User: What is the target, and where does the binder sit?

Expert: It is a bacterial acetyltransferase of the GNAT family, possibly a single domain. A helical minibinder lies against a site formed by helices, strands and loops. Structures and binding outcomes alike are computed here, not measured.

User: The target sequence is: MTEGITIRRATTEDIPNIQTLQQASSLISIENEQEKAKEGYITWTPTREALIKIMEFIGIICATDTNGKVIGYEIPAPLELTREDETFKASLATLNDLEHEGIKITGPTSINVGQIAIDREFKGNGIAEQMHAAFIDMIRDRYKLIFTGIATDNPRSTNLAKKIGLKEISRFERWILLAQIIT

The starting binder is: MSFKDMSDDEKEELAEEIEDKIREIQAEAGGDGDDGDDFDFFYFFLLQIALAFVRKQLRESRRRRR

Each design is compared with the reference, the best binder so far. Substituted residues are the binder's, and the residues they contact are the target's.

Take glutamate in place of Phe41, which touches target Ile42 and Trp44, and alanine in place of Leu47, which touches Phe88. What would you anticipate?

Expert: Essentially no change in predicted binding, so the reference stays. Glu41 keeps Trp44 and hydrogen-bonds to the Thr45 backbone, while Ala47 loses steady contact. Neither original side chain seems essential.

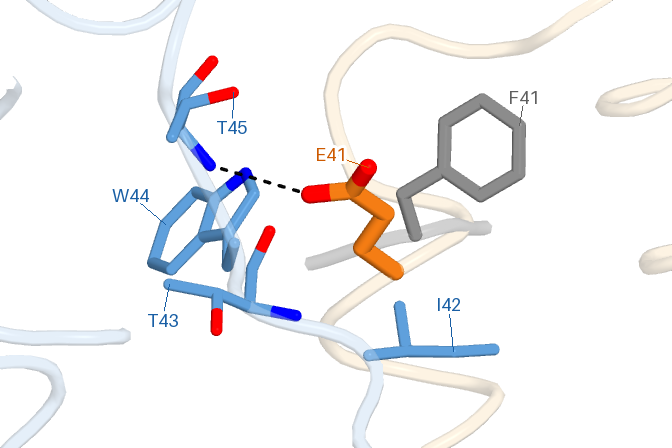
Glutamate in place of Phe41 near target Ile42, Trp44 and Thr45, with old side chains gray, new ones orange and target residues blue. The close-ups each come from a single predicted structure, whose polar contacts are dashed; the text goes by what most predictions agree on, which may be fewer bonds.

User: Ala52 touches Phe172 and Glu173, and Lys56 touches Phe172. Is binding worse or better with glycine in place of Ala52 and histidine in place of Lys56?

Expert: Better, as predicted, and this becomes the reference. Gly52 only grazes those residues, while His56 keeps Phe172. Glycine may relieve crowding, or histidine's ring may suit the aromatic neighbour, but their contributions cannot be separated.

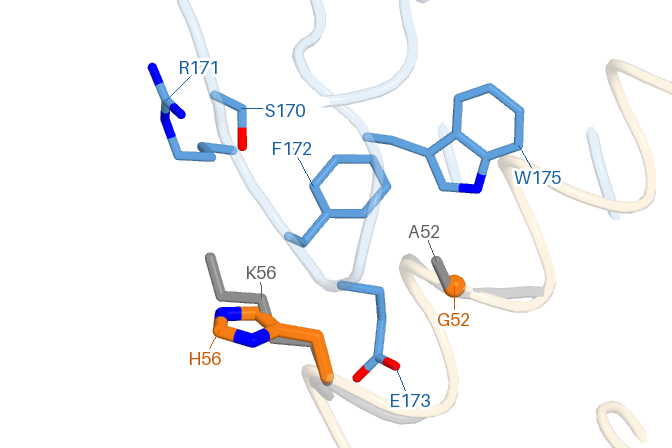
Glycine in place of Ala52 and histidine in place of Lys56, near target Phe172 and Glu173.

User: Phe39 touches target Ala50, Lys53, Ile54 and Leu81, and Phe44 touches target Ile42. With tyrosine in place of Phe39 and histidine in place of Phe44, is binding less or more avid?

Expert: About equally avid in the model, so neither is kept. Tyr39 trades target Ala50 and Lys53 for Ala77 and Thr82, and His44 loses steady contact. Binder Asp38 gains contacts with Pro46 and Thr47, so gains may offset losses.

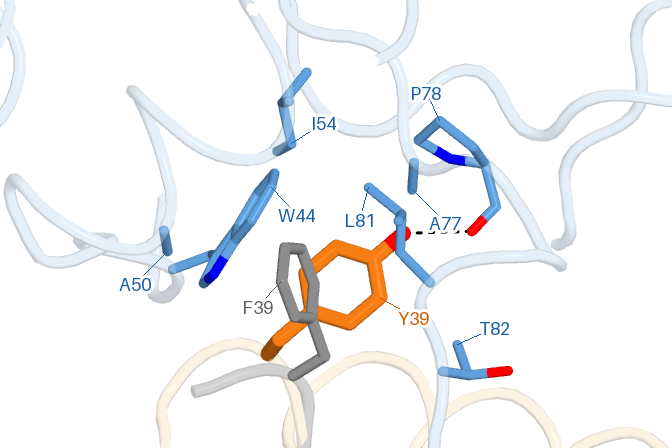
Tyrosine in place of Phe39, near target Ile54, Ala77, Leu81 and Thr82.

User: Ser2 brushes Asp97, and Phe41 rests against Thr43 and Trp44. Do histidine in place of Ser2 and tyrosine in place of Phe41 strengthen the hold?

Expert: No, predicted binding stays roughly where it was, and the reference stands. His2 finds no lasting partner. Tyr41 touches Trp44 and Ala77, apparently serving much as phenylalanine does.

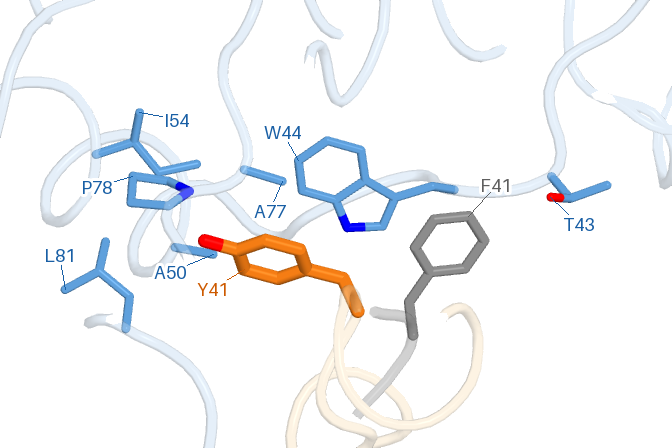
Tyrosine in place of Phe41, near target Thr43, Trp44 and Ala77.

User: What would you expect from arginine in place of Phe42, which touches Ala77, and phenylalanine in place of Leu47, which grazes Ser91?

Expert: Essentially no computed change, and both are dropped. Arg42 only skims Phe88, while Phe47 meets Thr87, Phe88 and Ser91. The whole binder shifts, making either residue's effect hard to read.

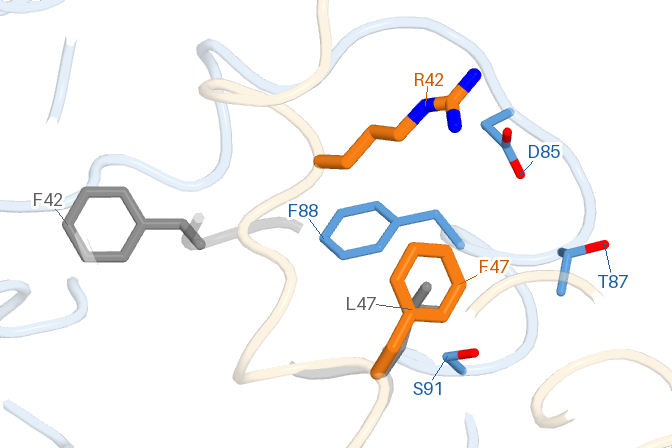
Arginine in place of Phe42 and phenylalanine in place of Leu47 near target Thr87, Phe88 and Ser91, with the old binder overlaid on the new pose.

User: Asp38 touches target Ala50 and forms a salt bridge with Lys53, while Phe41 touches Thr43 and Trp44. Is binding worse or better with proline in place of Asp38 and glutamine in place of Phe41?

Expert: Neither, by prediction, so the reference remains. Pro38 lies against target Glu49 and Ala50, perhaps compensating for the lost salt bridge. Gln41, like glutamate, keeps Trp44 and hydrogen-bonds to the Thr45 backbone.

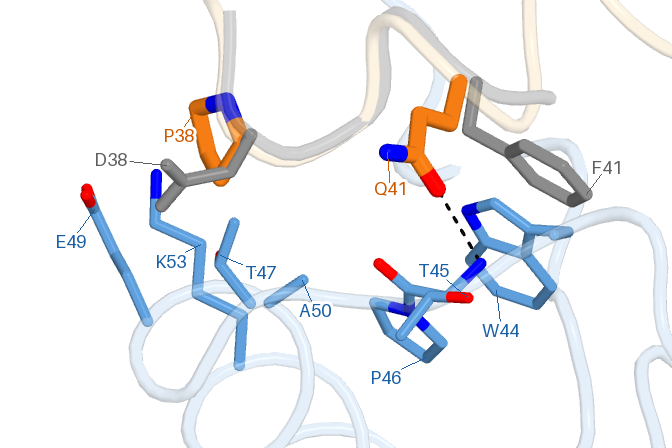
Proline in place of Asp38 and glutamine in place of Phe41, near target Trp44, Thr45, Glu49 and Ala50.

User: Glu17 brushes Thr87, and Phe53 spans Thr94, Leu95, Asp97, Leu98 and Phe172. Does methionine in place of Glu17, with leucine in place of Phe53, bind less or more avidly?

Expert: About equally in the prediction, and neither carries forward. Met17 settles against Thr87. Leu53 keeps every partner except Asp97, suggesting this largely nonpolar patch needs no aromatic ring.

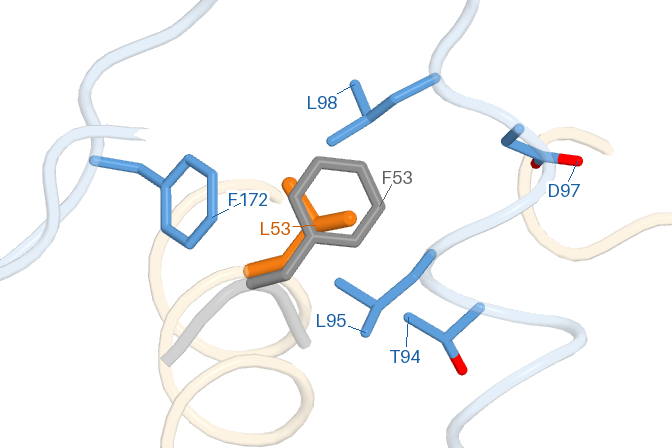
Leucine in place of Phe53, near target Thr94, Leu95, Leu98 and Phe172.

User: Phe3 touches Thr94 and Asp97, and Glu28 grazes Arg83. Do tyrosine in place of Phe3 and arginine in place of Glu28 tighten binding?

Expert: No, modelled binding is about level, and the reference stays. Tyr3 keeps the same partners. Arg28 brings a positive charge near Arg83, a repulsion that solvent may soften.

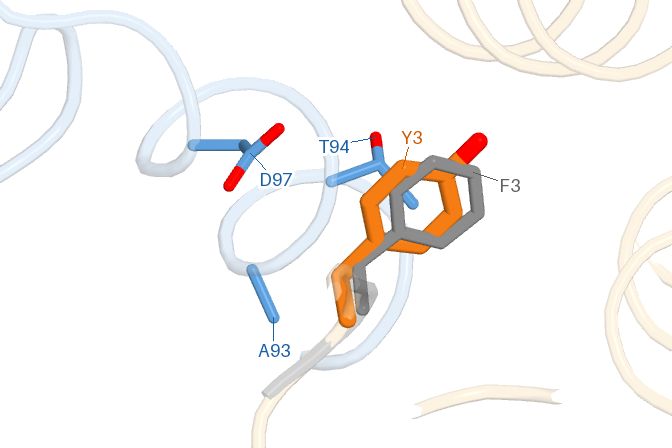
Tyrosine in place of Phe3, near target Thr94 and Asp97.

User: Ile49 touches Leu95, Phe172 and Trp175, and Phe53 covers the patch from Thr94 to Leu98, plus Phe172. What do you anticipate from leucine in place of both Ile49 and Phe53?

Expert: A predicted improvement, giving a new reference. Leu49 keeps the same partners, and Leu53 again gives up Asp97. Since Leu53 brought no gain alongside Met17, Leu49 may matter more, perhaps through a better shape fit, though the leucines could act together.

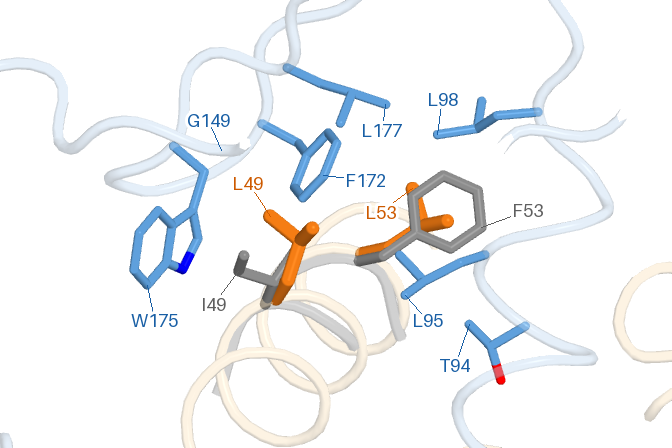
Leucine in place of both Ile49 and Phe53, near target Leu95, Leu98, Phe172 and Trp175.

User: Ile25 grazes target Ile42 and Arg83, Gln26 hydrogen-bonds to the Gly40 backbone, Phe41 touches target Ile42, Thr43 and Trp44, and Leu46 touches Phe88 and Phe147. Is binding worse or better with proline in place of Ile25, methionine in place of Gln26, leucine in place of Phe41 and phenylalanine in place of Leu46?

Expert: Worse, as modelled, so all are discarded. Pro25 and Met26 lose steady contact, Leu41 keeps only Trp44, and Phe46 adds Leu79 and Asn112. Proline may disturb the binder's first helix, the lost hydrogen bond may matter, or Phe46 may crowd its pocket. No single cause is established.

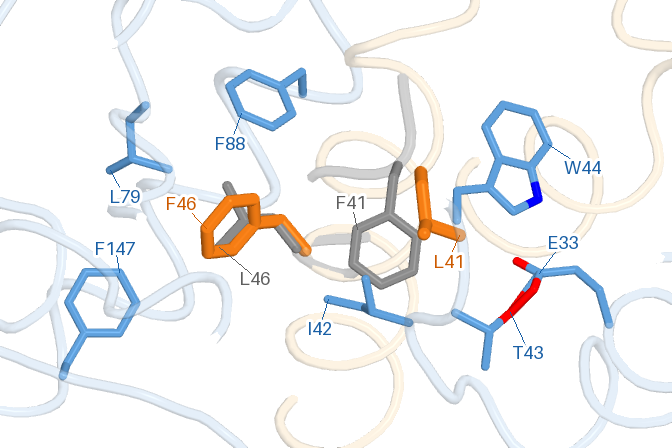
Leucine in place of Phe41 and phenylalanine in place of Leu46, near target Trp44, Leu79, Phe88 and Phe147.

User: Binder Ala50 sits against Ser91, Thr94 and Leu95, and Gly52 skims Phe172, Glu173 and Trp175. With asparagine in place of Ala50 and alanine in place of Gly52, is binding less or more avid?

Expert: Far less avid, by prediction, and the reference stands. Asn50 hydrogen-bonds to Ser91 but loses Thr94, while Ala52 presses more closely on glycine's neighbours. Undoing the glycine may contribute, and asparagine may be too large or polar for its spot.

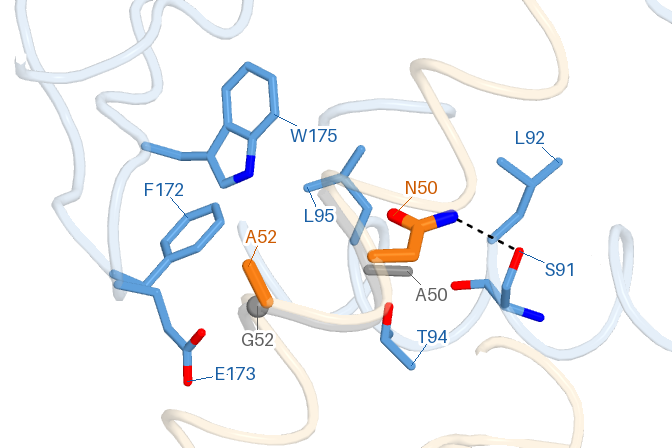
Asparagine in place of Ala50 and alanine in place of Gly52, near target Ser91, Leu95, Phe172 and Trp175.

User: Leu14 brushes Ala90 and Thr94. Does glutamine in place of both Leu14 and the binder's Ala50, which touches Ser91, Thr94 and Leu95, strengthen the hold?

Expert: No, predicted binding gets much weaker, and neither is kept. Gln14 has no steady partner. Gln50 hydrogen-bonds to Ser91 and Thr94 but loses Leu95. Both designs with an amide at position 50 fall sharply, suggesting a need for something small and nonpolar, although each has a second substitution.

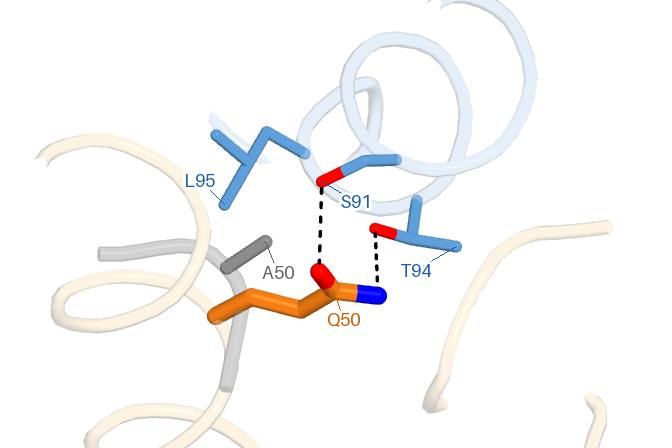
Glutamine in place of Ala50, near target Ser91, Thr94 and Leu95.

User: Phe42 touches Trp44, Ala77 and Gly114, while Ser61 has no steady partner. What would you expect from isoleucine in place of Phe42 and alanine in place of Ser61?

Expert: An improvement in computed binding, making this the reference. Binder Ile42 meets Ala77, Leu79 and Thr82, and binder Phe39 gains a backbone hydrogen bond to Thr82. The compact side chain may let this region settle closer. Ala61 stays clear of the target but could help by stabilising its helix.

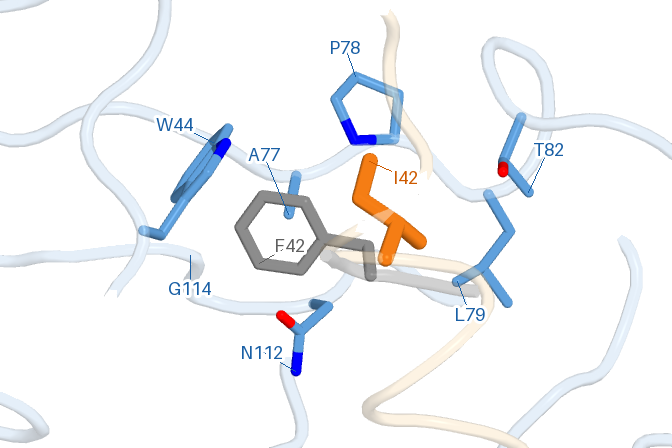
Isoleucine in place of Phe42, near target Ala77, Leu79 and Thr82.

User: Ile18 grazes Thr87 and Ser91. Tyr43 touches Thr82, Arg83, Asp85 and Phe88, hydrogen-bonding to Asp85. Is binding worse or better with serine in place of Ile18 and lysine in place of Tyr43?

Expert: Worse in the prediction, so both are dropped. Lys43 forms a salt bridge with Asp85 and hydrogen-bonds to the Arg83 backbone. Ser18 keeps only light contacts, and binder Glu17 and Lys21 lose Thr87. Lysine may replace the ring poorly, or serine may loosen the first helix.

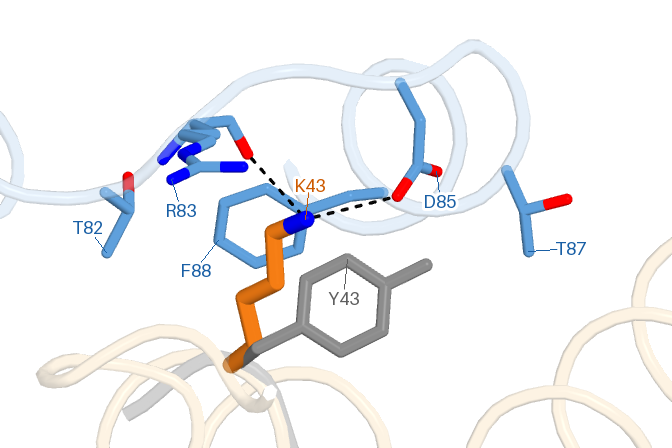
Lysine in place of Tyr43, near target Arg83, Asp85 and Phe88.

User: Glu17 hydrogen-bonds to Thr87, Lys21 touches Thr87, Asp38 now lacks a steady partner, and Leu46 touches Leu79, Phe88, Leu92 and Phe147. With methionine in place of Glu17, arginine in place of Lys21, proline in place of Asp38 and isoleucine in place of Leu46, is binding less or more avid?

Expert: More avid, as computed, and all four enter the reference. Met17 grazes Thr87 and Ala90. Arg21 forms a salt bridge with Asp85, despite nearby Arg83. Pro38 meets target Glu49 and Ala50, and Ile46 trades Leu92 for Leu95. Met17 and Pro38 gave no gain in earlier pairings, hinting at Arg21 or Ile46, but the background has changed too.

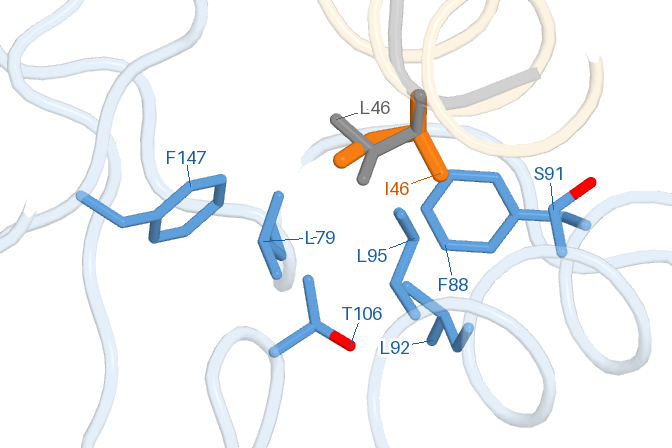
Isoleucine in place of Leu46, near target Leu79, Phe88, Leu95 and Phe147.

User: Ile25 touches Arg83, and Phe41 touches Trp44 and Pro46. Do leucine in place of Ile25 and glutamine in place of Phe41 strengthen binding?

Expert: No, predicted binding holds about steady, and the reference stays. Leu25 only skims Arg83. Gln41 again hydrogen-bonds to the Thr45 backbone, perhaps offsetting the lost Pro46 contact.

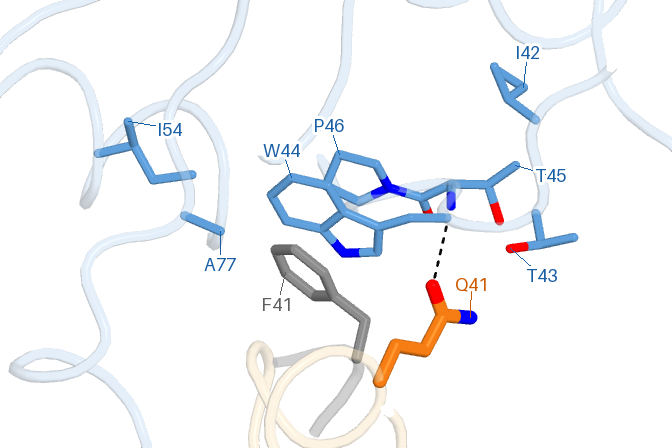
Glutamine in place of Phe41, near target Trp44, Thr45 and Pro46.

User: Phe45 touches Asn112, Gly149 and Trp175. What would you anticipate from tyrosine in place of Phe45, with glutamine in place of Phe41, which touches Trp44 and Pro46?

Expert: Essentially no predicted change, so neither is adopted. Tyr45 hydrogen-bonds to the Gly149 backbone but loses Asn112, and Gln41 behaves as before. The new bonds may merely repay the cost of shedding water.

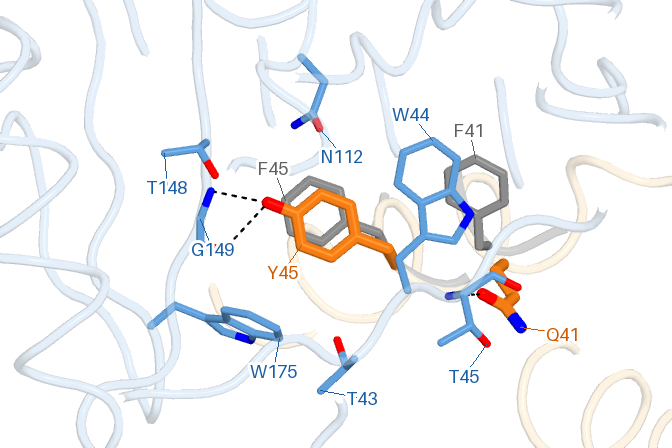
Tyrosine in place of Phe45 and glutamine in place of Phe41, near target Trp44, Thr45, Gly149 and Trp175.

User: Which design is best overall?

Expert: The one that introduces Met17, Arg21, Pro38 and Ile46 and inherits Ile42, Leu49, Gly52, Leu53, His56 and Ala61. It is predicted to bind far better than the start, with a confidently modelled interface.

Its sequence is: MSFKDMSDDEKEELAEMIEDRIREIQAEAGGDGDDGDPFDFIYFFILQLALGLVRHQLREARRRRR

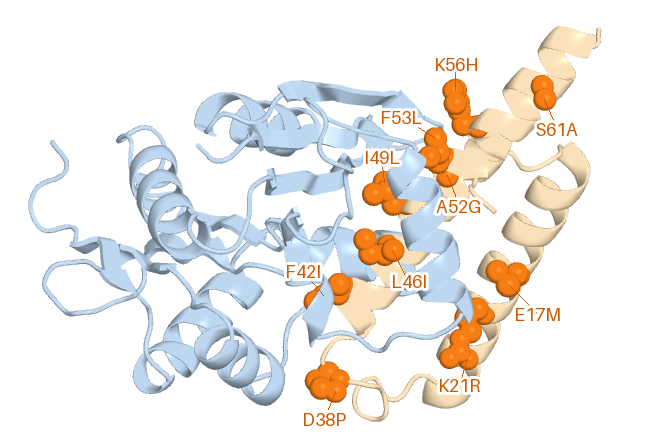
The final complex, with the target pale blue, the binder pale orange and side chains differing from the start as orange spheres.

User: What does this target want from a binder?

Expert: The predictions favor a closely fitted, nonpolar face on the second helix. Binder Ile42, Ile46, Leu49 and Leu53 cover target Leu79, Phe88, Leu95, Leu98, Phe147, Phe172 and Trp175. Aromatic binder residues flank them, with Phe39 near Leu81, Tyr43 near Phe88 and Phe45 near Trp175. The small binder residues Ala50 and Gly52 appear to suit the close approaches, with His56 beside Phe172. At the rim, binder Arg21 pairs with Asp85, Asp40 with Arg83, and Arg59 with Glu173. Binder position 41 accepts aromatic or polar side chains.

Above all, the predictions argue against larger polar residues at binder position 50. More tentatively, since substitutions come in groups, they disfavor proline in the first helix, serine at 18 and lysine at 43. Added hydrogen bonds do not reliably raise predicted binding, and the fit of the nonpolar side chains appears to matter more.